The binder covers a largely helical face of the ribosome hibernation promoting factor from Pseudomonadota. This surface is rich in lysine and arginine, with a small hydrophobic patch among the charges and a strand and loop region along one edge.

Target sequence: MQILVTGKHFDVTQATHQHITEKLKRLGRYMDDSASAHVVLQLEKARCLAEGTITAKGTRLHASAETKDMYSAIDSMAIKIERQVLKHKNKISSHHRDEDALKIKEET

Starting design, a 78-residue minibinder: SEFDQLDDDLDDFVDILEDPRLDRRLEEFGEEGEAEMLREFIRMYDQLVDGREEDDRETRRIYRRFRRSLRAFKRMLQ

Structure prediction before any mutation:
């Protein structure tokens, strides 16, 4: 997955870029290799905005998060996108809890 | 099963993250506490998503803490 990170009003550090890459690379397990991501980071006063758009074959996902901590904003944005991906993959799965192996498997 | 509600709880977690009041309510707990609370909540989410294929003792403990945090955040947003 190709990942582009753009910082508004500040330079994105290598540590921040790596963090975004790691968070979004996990989504590659559920998406096409052709998928691409564009993450826009914005710092204004004491607020951090992270906005992500992921484009894949036949799918476009978008989420944003605004917090006081840049990593929390990134993580929240990535989680919102991840949840969309997982719900798509497990569209029937909100009912699959009944058919999971958990229903019989108990610890001693 | 304790995990029967997991997917619903993960959806509630995202609803909390998308609540426009979250930032204002977190500020009431202090700026440093705000960031730590959210980071811990996110960390538990990551652990549950990575481990939900396994029903083991650690995953059950993490889920119980996650539900407690979920309740606390819901109350905070009321």
């Amino acid at each position: 997955m190709q990942i582009l990170v753009t910082g508004k009003h500040f330079d994105v550090t290598q540590a921040t870029h790596q963090h975004i890459t790691e968070k979004l690379k996990r989504l590659g397990r559920y998406m096409d290799d052709s998928a691409s991501a564009h993450v826009v980071l914005q710092l204004e006063k004491a607020r951090c905005l992270a906005e992500g758009t992921i484009t894949a074959k036949g799918t476009r996902l978008h989420a944003s998060a605004e917090t006081k901590d840049m990593y929390s904003a990134i993580d929240s944005m990535a989680i919102k996108i991840e949840r969309q991906v997982l719900k798509h993959k497990n569209k029937i799965s909100s009912h699959h809890r009944d058919e999971d192996a958990l229903k019989i498997k108990e610890e001693t | 099963s304790e995990f029967d509600q997991l997917d619903d709880d993960l959806d509630d977690f995202v609803d909390i993250l998308e609540d426009p009041r979250l930032d204002r309510r977190l500020e009431e707990f202090g700026e440093e506490g705000e960031a730590e609370m959210l980071r811990e909540f996110i960390r538990m989410y990551d652990q549950l998503v990575d481990g939900r294929e396994e029903d083991d003792r650690e995953t059950r403990r993490i889920y119980r803490r996650f539900r407690r945090s979920l309740r606390a955040f819901k109350r905070m947003l009321q």

All structures and outcomes here are computed predictions, with no experimental check. At the start, binder helix 1 lies along target I79, K80 and R83, helix 2 reaches target R47, and helix 3 runs from target D69 to K23, R26 and R29. Every mutation is in the binder, and each variant is built on the running best and compared with it.

## Variant 1: E18D, I42A

Introducing E18D and I42A is predicted to raise binding. In helix 1, D18 stays against target K80 and adds a salt bridge to it. In helix 3, the smaller A42 keeps target D75 but leaves I79. The new charge pair may outweigh salt bridges lost elsewhere, to target R47 and D69, though neither mutation is tested alone. Both carry forward.

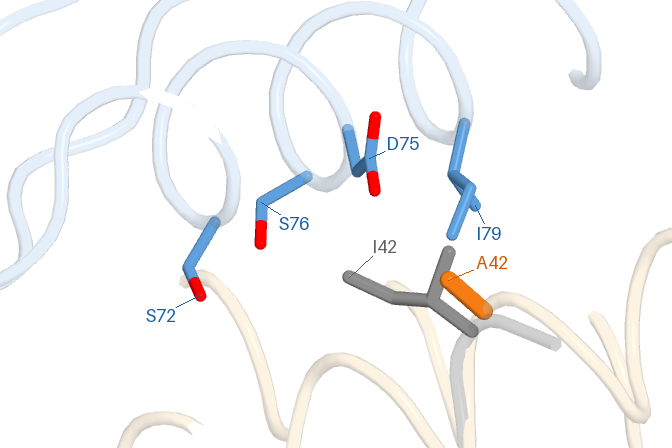
I42A beside target S72, D75, S76 and I79, with the old side chain gray, the new one orange and target residues blue. Dashes in these pictures mark polar contacts in a single prediction; the text goes by what most predictions agree on, which may be fewer bonds.

## Variant 2: D7E, R57E

Predicted affinity following D7E and R57E turns out lower. In helix 1, E7 keeps the aspartate's salt bridge and backbone hydrogen bond with target R83, while position 57 in helix 4 has no lasting target contact either way. The contacts do not explain the loss, and the variant is dropped.

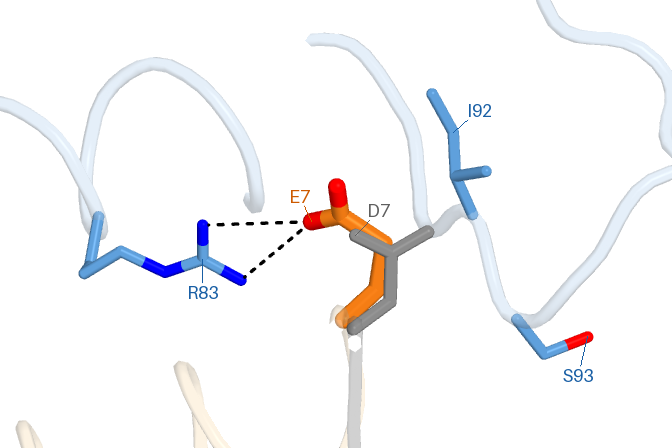
D7E near target R83, I92 and S93, with the old binder laid onto the new pose.

## Variant 3: D23M, A35Q

With D23M and A35Q, the modelled complex forms more readily. In helix 2, M23 trades a salt bridge with target R47 for packing against R47, E66 and T67, and binder E27 now pairs with that arginine. In helix 3, Q35 leaves the alanine's contact with target D69 to lie against K68 and hydrogen-bond to its backbone. Longer side chains may cover this edge better. Both mutations are kept.

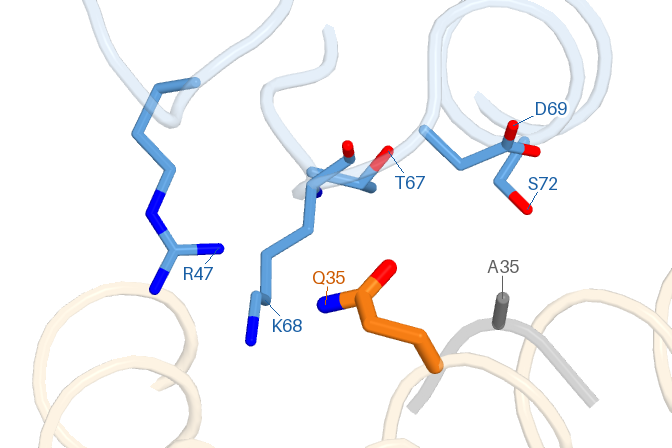
A35Q with target R47, T67, K68, D69 and S72.

## Variant 4: D7E, D46S

Assuming the binder acquires D7E and D46S, the complex is expected to be less stable. E7 still holds target R83, but S46 in helix 3 replaces salt bridges to target K23 and R26 with a backbone hydrogen bond to R26. The binder shifts, and its Y45 loses a hydrogen bond to target E82. The missing charge is the likelier cause. The running best stands.

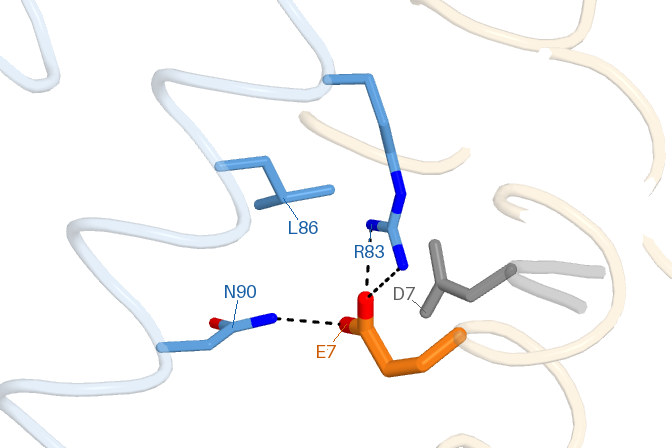
D7E with target R83, L86 and N90.

## Variant 5: D11N, E27Q, Q35L, Y45E

Introducing D11N, E27Q, Q35L and Y45E is predicted to lower binding sharply, leaving no reliable placement of the binder. The first two neutralize acids paired with target R83, K87 and R47, and L35 lacks the amide that suited the backbone of target K68. Y45E removes a ring lying across target I79, E82 and R83. Any of these could contribute, and none is kept.

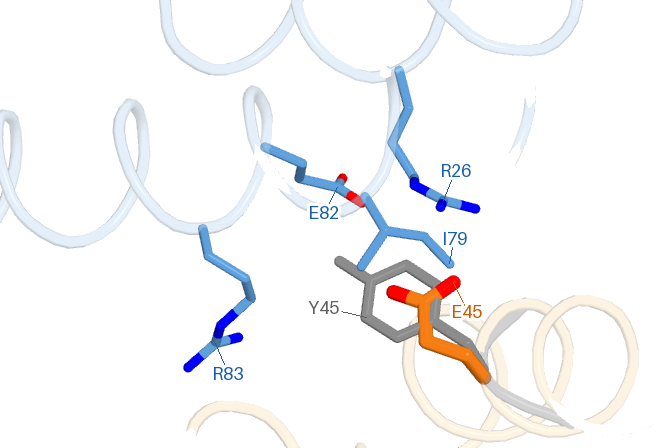
Y45E laid onto the earlier design's pose, near target R26, I79, E82 and R83.

## Variant 6: D7E, E31D, M37I, Q47E

Computed affinity following D7E, E31D, M37I and Q47E turns out higher. In helix 3, E31 only grazes target K68, whereas D31 rests against it and forms a salt bridge. E7 preserves the contacts with target R83, and binder positions 37 and 47 stay out of steady contact. The new charge pair is a plausible, unproven source of the gain. All four carry forward.

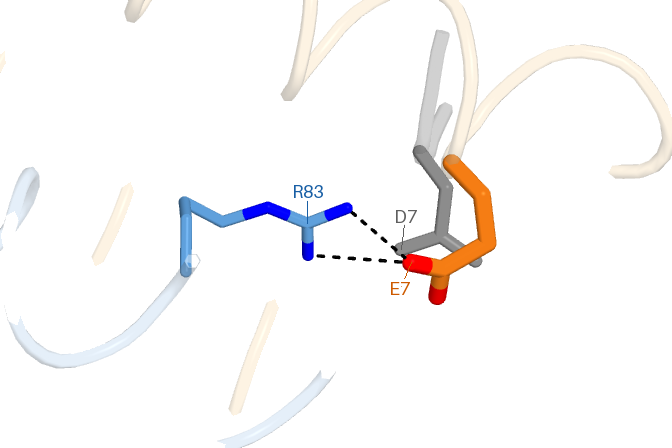
D7E beside target R83.

## Variant 7: L17Y, Q35R

With L17Y and Q35R, the complex is predicted to form far less readily, and its arrangement becomes uncertain. L17 in helix 1 fits against target S76 and I79, where tyrosine may be too bulky. Q35 by now rests on target D69, and an arginine there might be repelled by the neighboring K68. Both mutations are discarded.

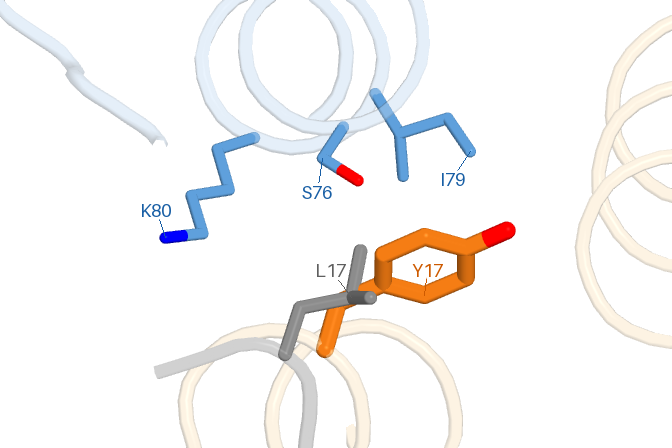
L17Y with target S76, I79 and K80.

## Variant 8: E34G, A42K

Assuming the binder acquires E34G and A42K, the modelled complex is much less stable. G34 gives up packing and a backbone hydrogen bond with target K68, and glycine may loosen helix 3. K42 adds hydrogen bonds to target S72 and S76 and reaches I79, but binder L38 and R39 lose their hold on target T67, S72 and D69. The lysine may be wedging its neighbors away. Neither mutation is kept.

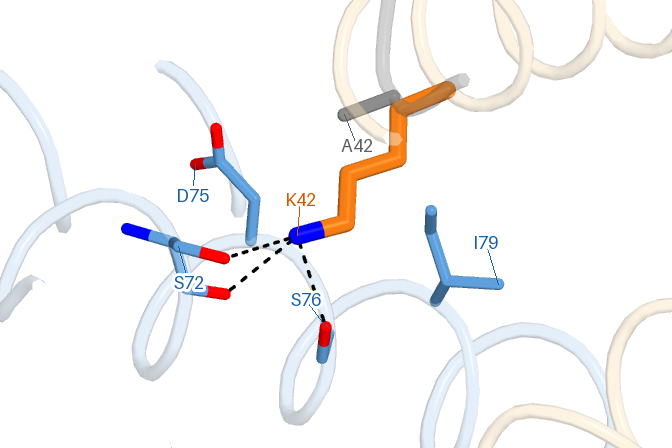
A42K with target S72, D75, S76 and I79.

## Variant 9: Y45D, R52Y

Introducing Y45D and R52Y is expected to lower binding greatly, and no dependable pose emerges. Replacing R52 in helix 3 removes a positive charge near target R83, which might seem helpful. However, D45 exchanges the ring on target I79 for an acid near target E82, probably a much larger cost. The running best is unchanged.

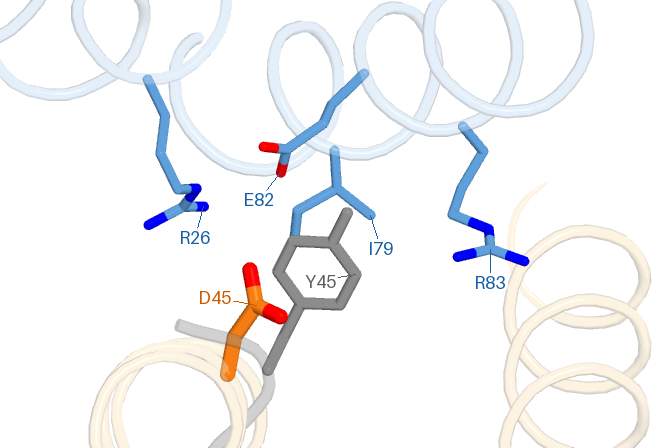
Y45D laid onto the earlier design's pose, near target R26, I79, E82 and R83.

## Variant 10: L10E, M23F

Predicted affinity following L10E and M23F turns out far lower, with the binder's position unresolved. L10 in helix 1 leans on target R83, whose long hydrocarbon stem may suit leucine better than an acid. M23 by now only brushes target E66 and T67, though a rigid ring could still fit poorly there. The pair is dropped.

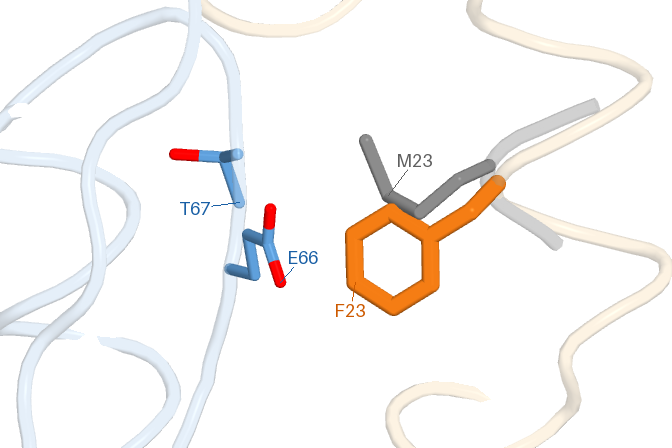
M23F laid onto the earlier design's pose, near target E66 and T67.

## Variant 11: R39W, D46A

With R39W and D46A, the computed complex forms far less readily and has no trustworthy geometry. In the running best, R39 pairs with target D69, and D46 with target K23 and R26. Neither replacement can form a salt bridge, so helix 3 presumably loses much of its charge complementarity. Neither carries forward.

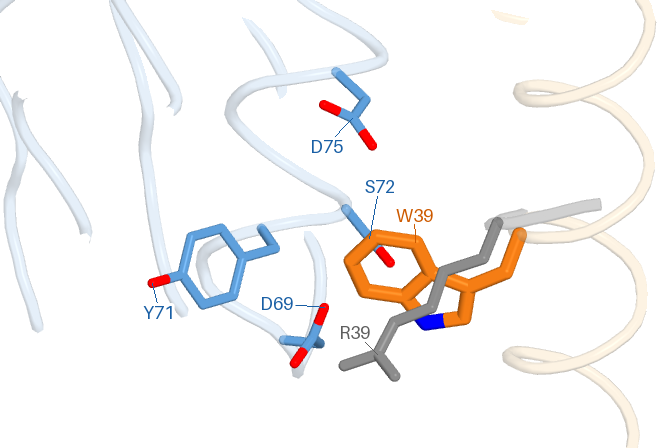
R39W laid onto the earlier design's pose, near target D69, Y71, S72 and D75.

## Variant 12: L10Q, E27Q

Assuming the binder acquires L10Q and E27Q, the complex is predicted to be much less stable. No clear pose remains. E27 only skims target K68 at this stage, so suspicion falls on replacing the leucine against target R83 with a polar group, although the lost charge may also matter. The running best stays.

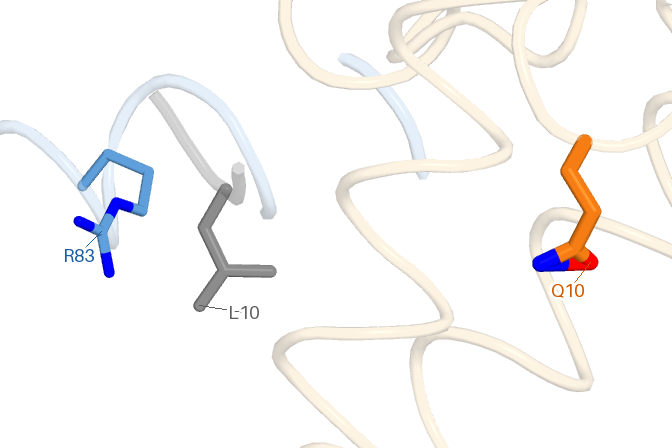
L10Q laid onto the earlier design's pose, beside target R83.

## Variant 13: Y45F, D50T

Introducing Y45F and D50T is predicted to leave binding about intact. The pose shifts, yet F45 still covers target I79, E82 and R83, without the hydrogen bond to E82. T50 in helix 3 gives up a salt bridge to target R26 and merely grazes R29 and Y30. This suggests that the ring at 45 matters more than its hydroxyl. With no gain, the variant is not adopted.

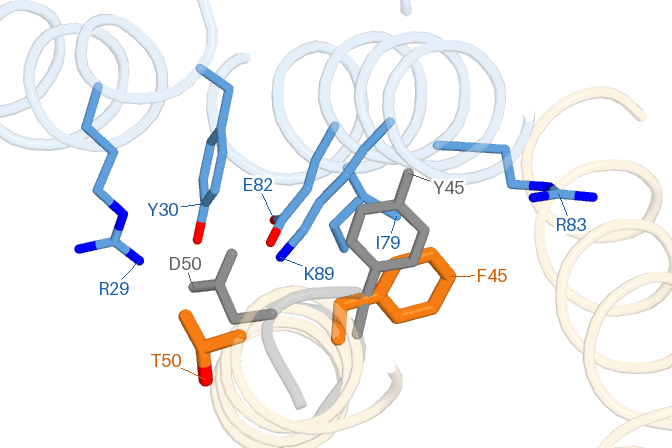
Y45F and D50T near target R29, Y30, I79, E82, R83 and K89, with the old binder laid onto the new pose.

## Variant 14: L10W, R39P

Modelled affinity following L10W and R39P turns out far lower, and the binder cannot be placed with confidence. Tryptophan may be too large for the leucine's place against target R83. Proline removes the charge paired with target D69 and probably distorts helix 3. Both are set aside.

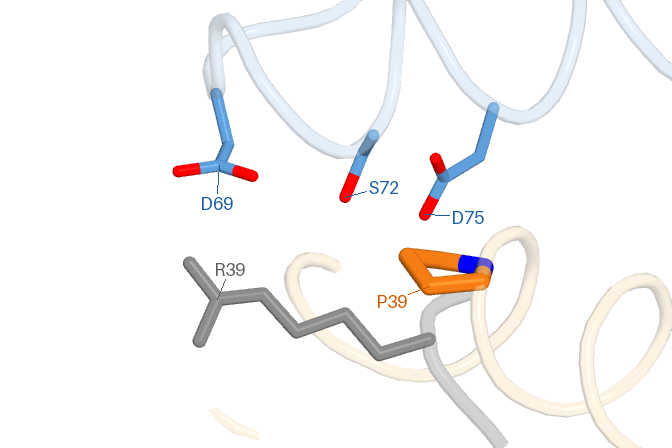
R39P laid onto the earlier design's pose, near target D69, S72 and D75.

## Variant 15: L22K, D55E

With L22K and D55E, the complex is predicted to form more readily. Neither position 22 in helix 2 nor position 55 in a loop holds a target contact, before or after. Elsewhere, binder L38 leaves target T67, and binder R39 loses its salt bridge to target D69. The contacts do not account for the gain. Both mutations are kept.

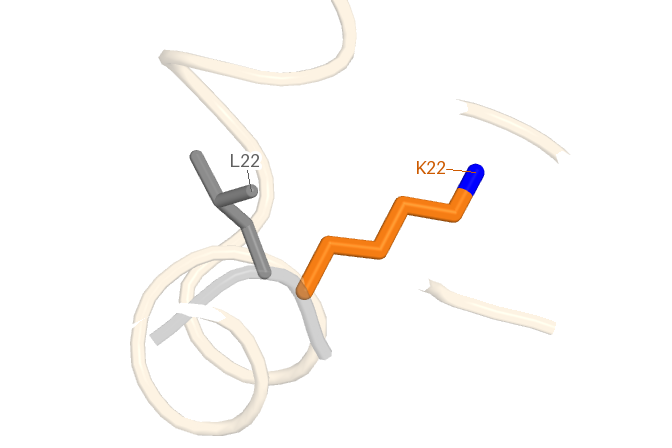
L22K, with no target residue near enough to draw.

## Variant 16: D46S, K74R

Assuming the binder acquires D46S and K74R, the complex is expected to be far less stable. S46 loses the salt bridges to target K23 and R26 and scarcely reaches R26, while binder Y45 again loses its hydrogen bond to target E82. Position 74 in helix 4 makes no steady target contact, so the lost acid is the probable cause. The variant is dropped.

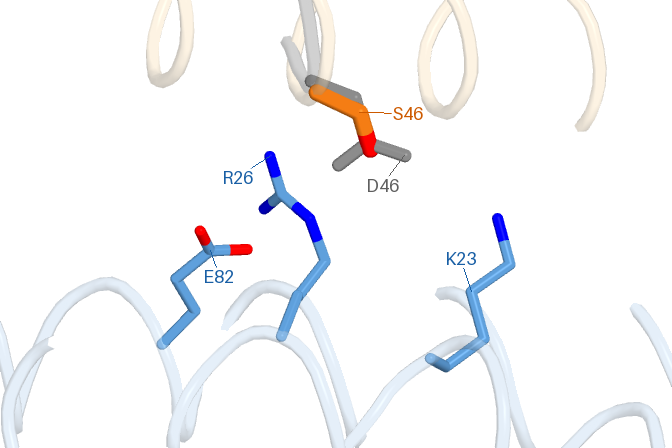
D46S with target K23, R26 and E82.

## The final design

The overall best is variant 15, predicted to bind far better than the start through a confidently modelled interface. It carries D7E, E18D, L22K, D23M, E31D, A35Q, M37I, I42A, Q47E and D55E.

Final sequence: SEFDQLEDDLDDFVDILDDPRKMRRLEEFGDEGEQEILREFARMYDELVDGREEEDRETRRIYRRFRRSLRAFKRMLQ

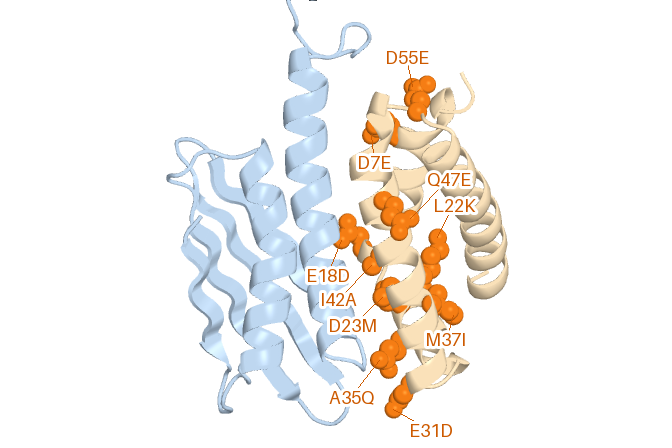
The whole final complex, with the target pale blue, the binder pale orange and side chains that differ from the start as orange spheres.

## What this target wants

Because mutations always come in groups here, preferences at single positions are inferences. The predictions favor binder acids facing the target's bases: D46 for K23 and R26 most clearly, along with E7 and D11 for R83, D18 for K80, E27 for R47 and D31 for K68. The salt bridges from binder R39 and D50 appear more dispensable.

They also favor hydrophobic packing around target S76, I79 and R83, supplied by an aromatic ring at binder position 45 and leucines at 10 and 17, alongside the unvaried F13 and V14. A small residue at binder position 42 is compatible with this fit.

The changes to avoid, by these predictions, are removing the acid at binder position 46, putting an acid at 45, making 10 polar or very large, crowding 17 with tyrosine or 42 with lysine, and placing glycine or proline in helix 3.